Tuning a nanobody against cell division protein ZapE

The target was cell division protein ZapE from Pseudomonadota.

Target sequence: MGNAGRWRWCDLPVPRAVGGIARLSFDELCVAARGAADYLALAQHFHTLFIDNIPRLRTDKRNEAVRFVTLIDALYEHKVKLVASADGEPDALYPAGDGAFEFERTVSRLMEMRAQHYLALPHLGRSD

Starting nanobody, numbered sequentially along the chain: EVQLVESGGGLVQAGGSLRLSCVASGIIVGDTVIAWYRQPPGNERDWVATIYGGSIRYADSVKGRFTVSRDNAKNTLYLQMNSLEPEDTATYYCWDFFNDIWGQGTLVTVSS

Co-folded model of the target and the binder:
């Protein structure tokens, strides 16, 4: 007898939000044990996301880097506007370590997310 | 130091109009997320509207009646309230989302 079709709701706390805008820290998003479902929920509900304190990730921070890649993929696919504070430009955030070459796609997406054509796109959120 | 000062509240008859101001110092209003909230007597604060850059969102209860605008030269936000109803009676606050700073509020009373 399986438990198919029943999902436990896995809430990502969003400590500050208003009018479709949310603010979270890198620690809340990527140091904590989060998954793609959390990032999809954020991307579907919020049209703009503030991310505080994105660090330069050292080589021993692969898990955090993978979560950050997954987060940015979800935001980009839903045309979420990103406003971030970070310890460097996108290409400095994970320059070496396992998966650093694959991180270059995330760098490219971050650069595009700054561009006027991206900022002009409508948010591809939940149909409410 | 970030400060927000609301003004323009007062007594107005139902169907009337009123414009509120939120003057900011210590921040640039065009660079942050600012929201209008209102607190009816004896109730919790309710979200009214949010502005960030060129993006403005409104609560369903005020859509079509209230308009937010910004004057960057005066570092001021406005809330234009038209077709006022007695249910709009509240203390109106502006709020800096990023810094978590509230103004002191300005009272709006709508009489029938």
């Amino acid at each position: 007898m399986g438990n198919a079709g029943r999902w436990r709701w896995c809430d990502l706390p969003v400590p500050r939000a208003v009018g479709g805008i949310a603010r979270l820290s890198f620690d809340e998003l990527c140091v904590a044990a989060r998954g793609a479902a959390d990032y999809l929920a954020l991307a579907q509900h919020f049209h703009t996301l503030f991310i505080d304190n994105i660090p330069r990730l050292r080589t021993d921070k692969r898990n955090e880097a993978v979560r950050f890649v997954t987060l940015i993929d979800a935001l980009y696919e839903h045309k979420v506007k990103l406003v971030a504070s970070a310890d460097g430009e996108p290409d400095a955030l994970y320059p070496a370590g396992d998966g650093a070459f694959e991180f270059e796609r995330t760098v490219s997406r971050l650069m595009e997310m700054r561009a006027q054509h991206y900022l002009a796109l409508p948010h591809l959120g939940r149909s409410d | 130091e970030v400060q927000l000062v609301e003004s323009g509240g007062g007594l107005v008859q139902a169907g009337g109009s009123l414009r509120l101001s939120c003057v900011a110092s210590g921040i640039i209003v065009g660079d942050t997320v600012i929201a209008w909230y209102r607190q009816p007597p004896g109730n919790e604060r309710d979200w009214v509207a949010t502005i960030y850059g060129g993006s403005i969102r409104y609560a369903d209860s005020v859509k079509g009646r209230f308009t937010v605008s910004r004057d960057n030269a005066k570092n001021t936000l406005y809330l234009q309230m038209n077709s006022l109803e007695p249910e709009d009676t509240a203390t109106y606050y502006c709020w800096d989302f990023f810094n978590d700073i509230w103004g002191q509020g300005t009272l709006v009373t709508v009489s029938s």

All structures and outcomes here are computed predictions, and none has been tested by experiment.

Round 1 made the substitution V33A in the binder's CDR1, and the predicted hold on the target became much looser. Val33 had packed against the target's Ile21 and Phe50, whereas the alanine variant had no reliable bound pose. Removing two methyl groups probably left a gap against these hydrophobic side chains. The starting design remained the template, the best design so far and the basis for the next substitution.

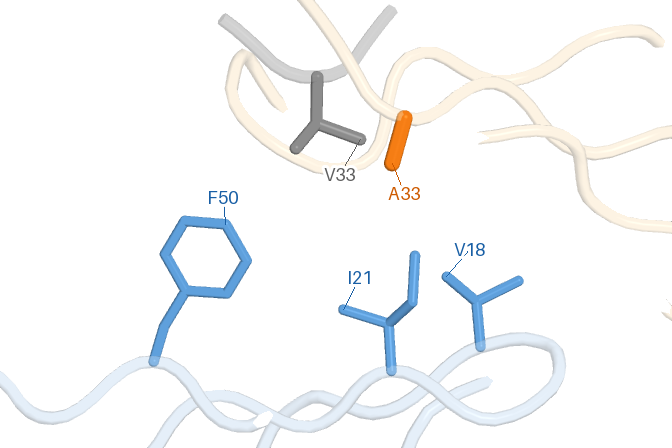
V33A, with the old side chain in gray, the new one in orange, and target residues Val18, Ile21 and Phe50 in blue. In every panel, a dashed line is a polar contact in that particular model; the text counts only contacts that most of the models share.

Round 2 combined T50G in CDR2 with F97Y in CDR3. Relative to the template, the pair was predicted to strongly disfavor complex formation. The binder's Thr50 had only grazed target Val18, Gly19 and Ile21, while its Phe97 lay against Arg16, Ala17, Val18, Ile21, Ala22 and Arg23 of ZapE. The variant could not be placed with confidence, and this round alone could not separate the two substitutions.

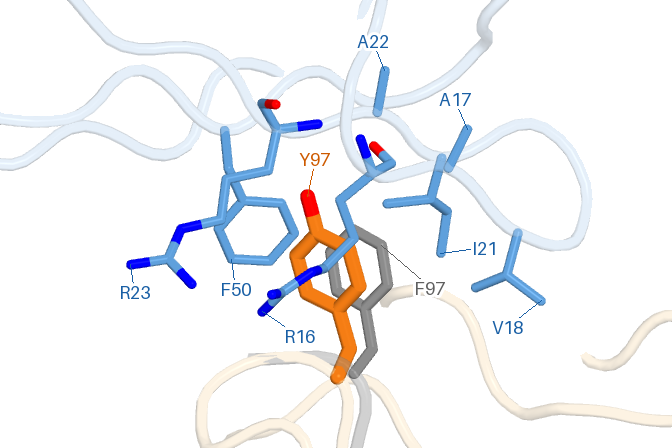
F97Y laid onto the template's pose, near target Arg16, Val18, Ile21 and Arg23.

When round 3 introduced F97T and D100S into CDR3, predicted binding weakened sharply. Threonine removed the broad ring at position 97, and serine removed the charge that let Asp100 form a salt bridge with target Arg16. No convincing complex emerged, and either loss could have been responsible.

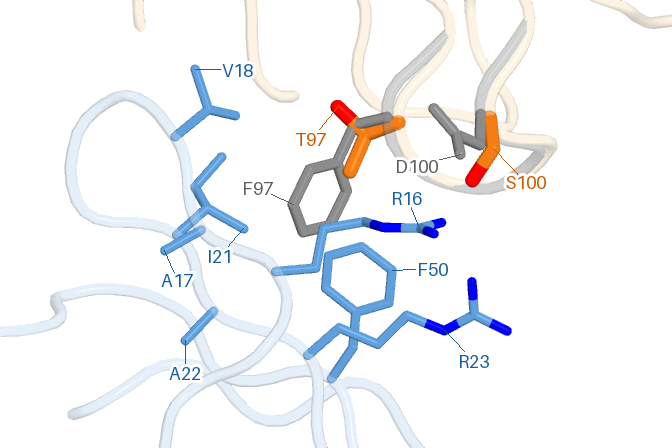
F97T and D100S laid onto the template's pose, near target Arg16, Val18 and Arg23.

Round 4 set Y52K, in CDR2, against the template, and modelled binding was far weaker. Tyr52 had rested on the target's Ile21 and Phe50, but the lysine variant found no dependable pose. A flexible chain ending in a charge is probably a poor replacement for a ring on such a nonpolar patch.

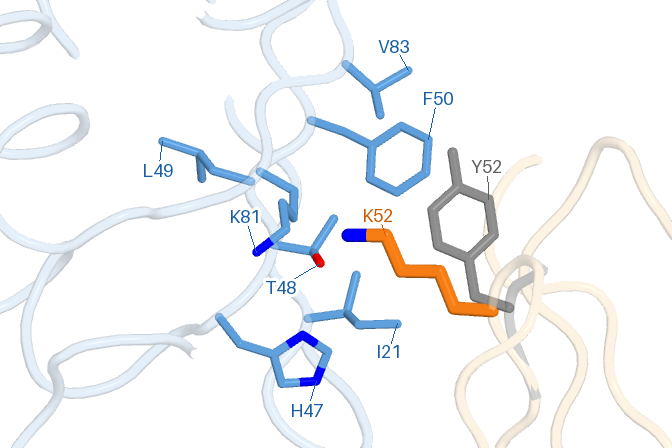
Y52K laid onto the template's pose, near target Ile21, Thr48, Phe50 and Lys81.

The change in round 5 was F97Q, and the computed grip on ZapE loosened greatly. Besides packing along the target's strands, Phe97 had made a backbone hydrogen bond to target Arg16. Glutamine has the same backbone groups, yet its variant could not be positioned reliably, which suggests that the ring's packing was what counted.

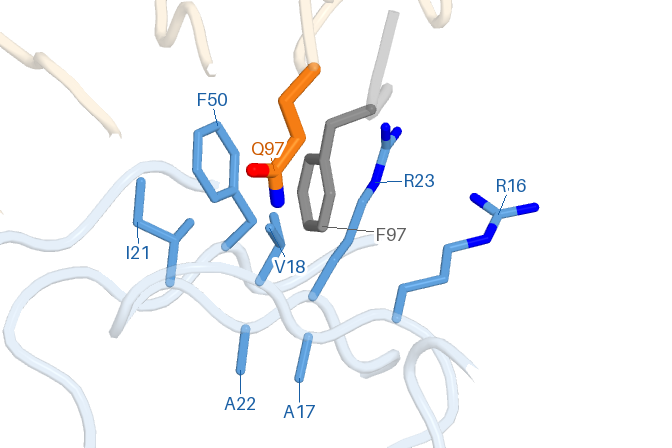
F97Q with target Arg16, Ala17, Val18, Ile21 and Arg23.

Compared with the template, F97W in round 6 was predicted to disfavor the complex, though less severely than glutamine had. The pose was again too uncertain to assign new contacts. Tryptophan may have preserved some of phenylalanine's aromatic packing around target Val18 while being too bulky to fit the same way.

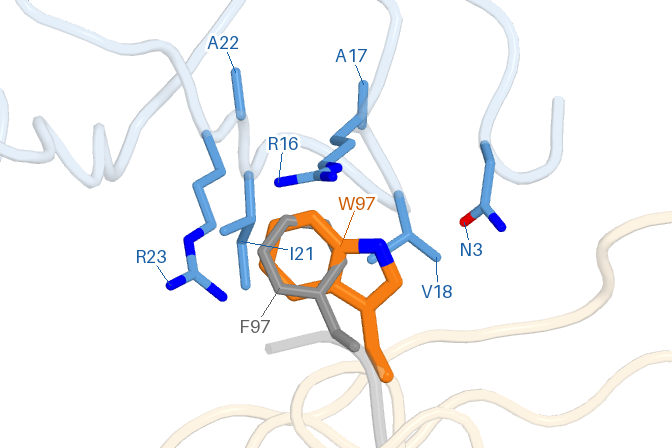
F97W with target Asn3, Arg16, Val18, Ile21 and Arg23.

With Y52A introduced in round 7, binding was expected to weaken greatly. Alanine cut the side chain that had reached target Ile21 and Phe50 down to a methyl group, and no clear binding mode remained. Taken with Y52K, this pointed to the missing ring as a shared problem, since alanine brings no charge.

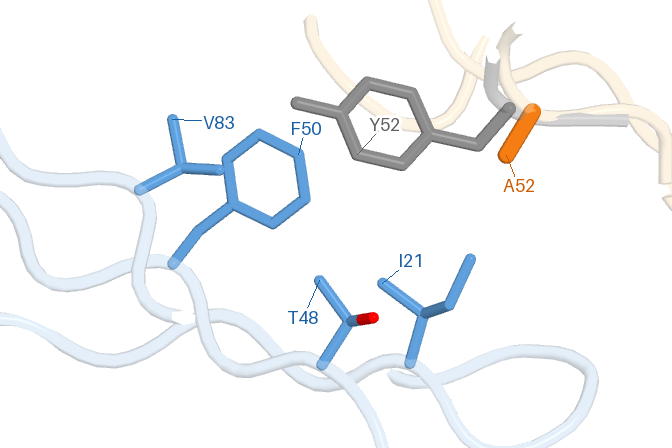
Y52A with target Ile21, Thr48, Phe50 and Val83.

Round 8 compared Y52F plus G53R, both in CDR2, with the template, and predicted binding was stronger. Phe52 kept tyrosine's contacts with target Ile21 and Phe50 and added Thr48 and Val83. Arg53, like the glycine before it, made no consistent contact with ZapE. Elsewhere, the binder's Trp95 lost its packing on target Arg16, and Phe97 lost its packing on target Ala22.

Dropping the hydroxyl may have let the ring settle further into a largely nonpolar patch. Neither substitution was tested alone, however, so the credit belongs to the pair. Both were carried forward in the new template.

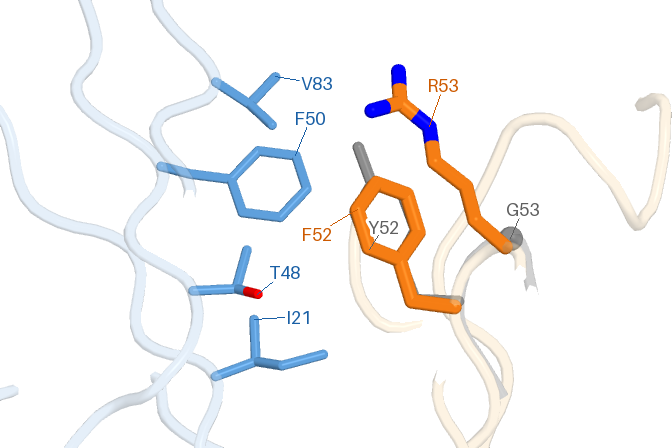
Y52F and G53R with target Ile21, Thr48, Phe50 and Val83.

Round 9 made the single change F97Y, and the modelled hold became much looser. In this template, Phe97 packed on target Arg16, Ala17, Val18 and Arg23, whereas tyrosine gave no trustworthy pose. The only difference was a hydroxyl, which may have been crowded or buried without a hydrogen-bonding partner. That could also account for round 2, leaving the effect of T50G unknown.

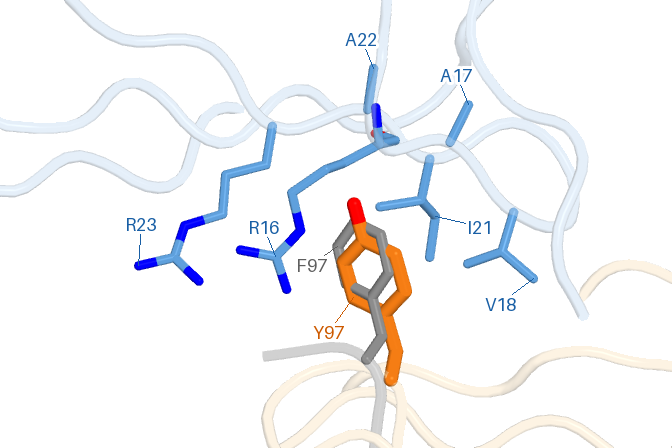
F97Y with target Arg16, Ala17, Val18 and Arg23.

Round 10 returned to F97Q, which relative to the updated template was predicted to disfavor complex formation heavily. The ring's contacts around target Val18 gave way to an uncertain pose, as in round 5. The altered CDR2 apparently could not compensate for a flexible, polar side chain here.

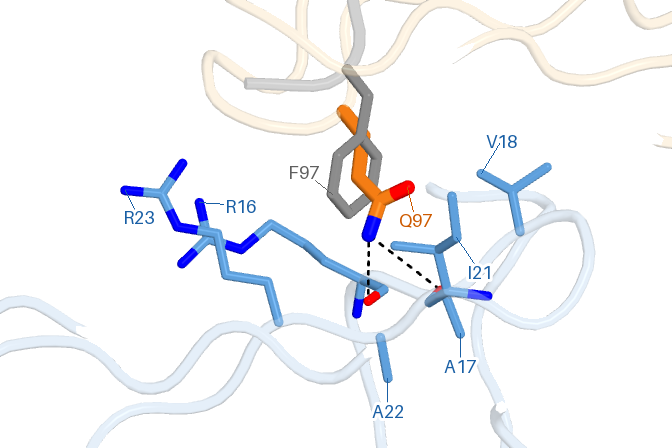
F97Q with target Arg16, Ala17, Val18 and Arg23.

When T50H went into CDR2 in round 11, computed binding fell steeply. The binder's Thr50 packed on target Val18 in the template, and the histidine variant had no well-defined placement. An imidazole ring may simply need more room than this spot offers.

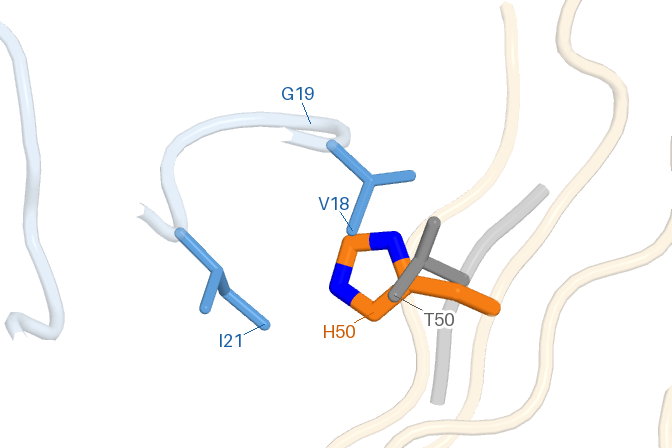
T50H with target Val18, Gly19 and Ile21.

Round 12 weighed T50F against the template, and predicted binding was far weaker. A hydrophobic ring might seem a natural partner for target Val18, which threonine had touched, but no credible complex resulted. Since polar and nonpolar rings both fared badly, size looked a likelier cause than polarity.

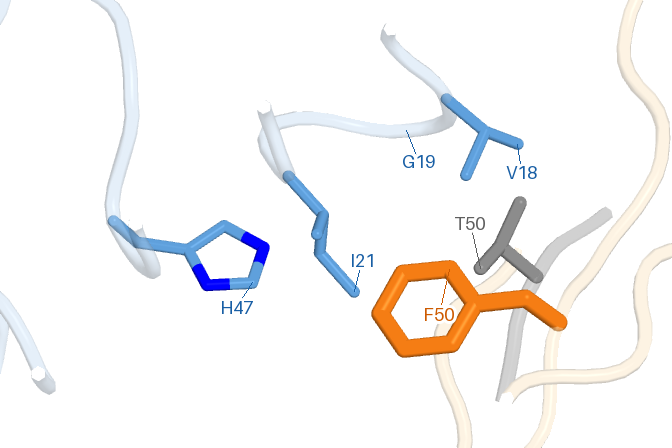
T50F with target Val18, Gly19, Ile21 and His47.

The substitution in round 13 was T50I, and the expected hold on the target was much looser. Isoleucine branches next to the backbone as threonine does, but it is larger and has no hydroxyl. Threonine's contact with target Val18 was replaced by an unresolved pose. Even modest extra bulk may be too much here, although all the replacements also removed the hydroxyl, which could have a role of its own.

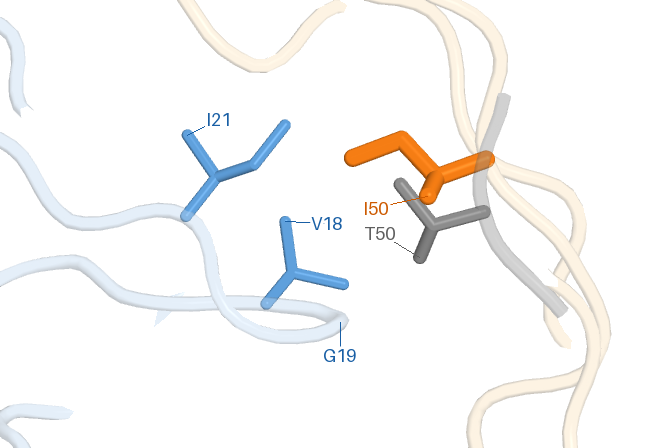
T50I with target Val18, Gly19 and Ile21.

Round 14 paired F52V in CDR2 with F98Y in CDR3. Relative to the template, they were predicted to make complex formation far less favorable. Phe52 had covered target Ile21, Thr48, Phe50 and Val83, while Phe98 packed on target Arg23 and Phe50 and made a backbone hydrogen bond to that arginine. The variant could not be placed with any certainty. Losing the ring at 52 fit the earlier results, but the hydroxyl at 98 may also have contributed.

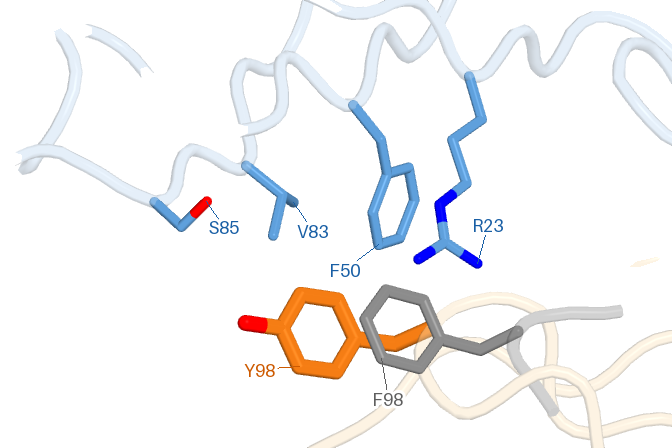
F98Y with target Arg23, Phe50, Val83 and Ser85.

Once F98W was introduced in round 15, predicted binding weakened. Trp98 retained the packing on target Arg23 and Phe50 and the backbone hydrogen bond to Arg23. It added a backbone hydrogen bond to target Arg16, and the binder's Trp95 regained its contact with that residue. These contacts do not explain the decline, and the template kept Phe98.

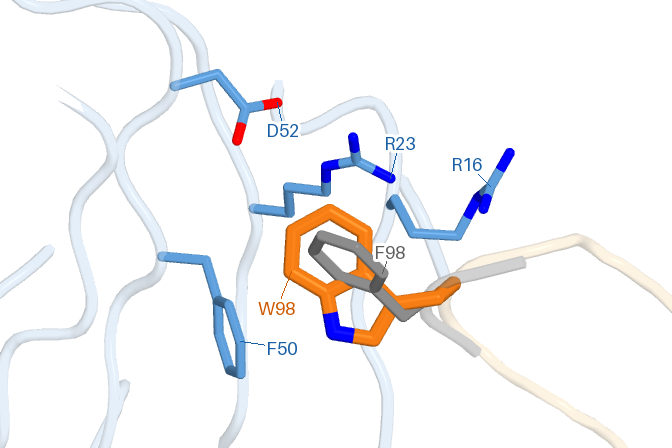
F98W with target Arg16, Arg23, Phe50 and Asp52.

Round 16 set W95I, in CDR3, against the template, and modelled binding was far stronger. Trp95 had packed on target Val18, whereas Ile95 had no persistent contact with ZapE. The nearby Phe98 gained packing on target Arg16 and Ile21. Meanwhile Phe97 gave up its backbone hydrogen bond to target Arg16 and its packing on both Arg16 and Arg23.

The benefit therefore seems to have been indirect. One possibility is that removing the bulky indole let CDR3 shift and seat Phe98 more comfortably. W95I joined Y52F and G53R in the template.

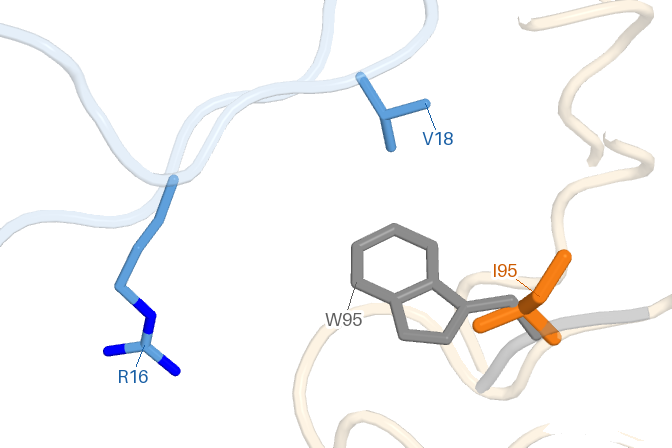
W95I with target Arg16 and Val18.

Round 17 made the change F97L, and the predicted grip loosened greatly. By now Phe97 packed only on target Ala17 and Val18, yet replacing it with leucine left no reliable pose. Hydrophobicity alone was apparently insufficient. Along with the other variants here, this suggested a need for phenylalanine's particular size and flat, nonpolar shape.

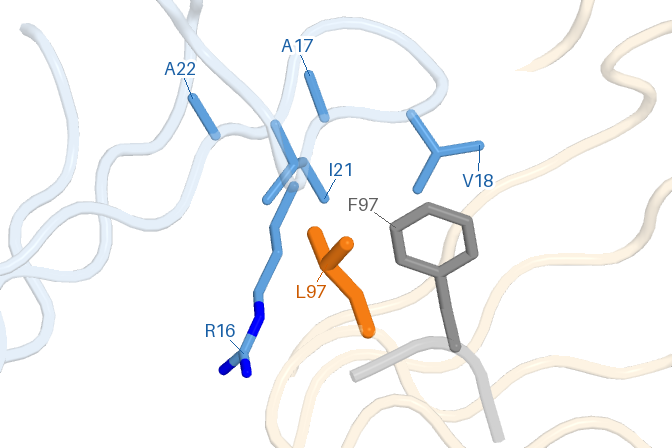
F97L with target Arg16, Ala17, Val18, Ile21 and Ala22.

Relative to the template, V33I in round 18 was computed to disfavor the complex strongly. Val33 still sat against target Ile21 and Phe50, and with just one more carbon the binding mode became uncertain. Since the smaller alanine had also fared badly, valine seems to fill a closely fitted space. The substitution was not kept.

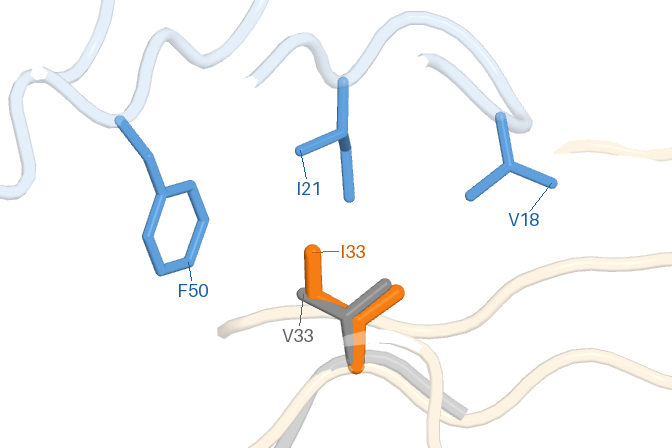
V33I laid onto the template's pose, near target Val18, Ile21 and Phe50.

The best design overall was the one from round 16, carrying Y52F, G53R and W95I. It had a confidently modelled interface and was predicted to bind far better than the starting nanobody.

Final sequence: EVQLVESGGGLVQAGGSLRLSCVASGIIVGDTVIAWYRQPPGNERDWVATIFRGSIRYADSVKGRFTVSRDNAKNTLYLQMNSLEPEDTATYYCIDFFNDIWGQGTLVTVSS

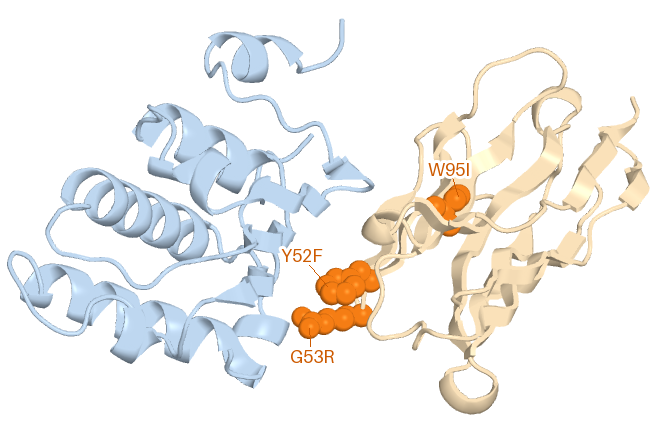
The final complex, with ZapE in pale blue, the binder in pale orange, and the Y52F, G53R and W95I side chains as orange spheres.

The predictions favor a binder that covers the hydrophobic strand residues of ZapE, especially Val18, Ile21 and Phe50, with closely fitted nonpolar side chains. That means valine at binder position 33, against target Ile21 and Phe50, and an aromatic ring at 52, where phenylalanine also reached target Thr48 and Val83. In CDR3 they favor phenylalanine at both 97 and 98, the first on target Ala17 and Val18, the second on target Arg16, Ile21, Arg23 and Phe50 with a backbone hydrogen bond to Arg16. The binder's Tyr37, Trp47 and Arg57 completed the interface around target Val18, Gly19 and His47, but were never varied.

The predictions also favor keeping threonine at binder position 50 and using isoleucine in place of tryptophan at 95, even at the cost of a direct contact. They argue against shrinking or enlarging Val33, adding bulk at 50, removing the ring at 52, putting tryptophan at 98, or replacing Phe97 even with a close chemical relative.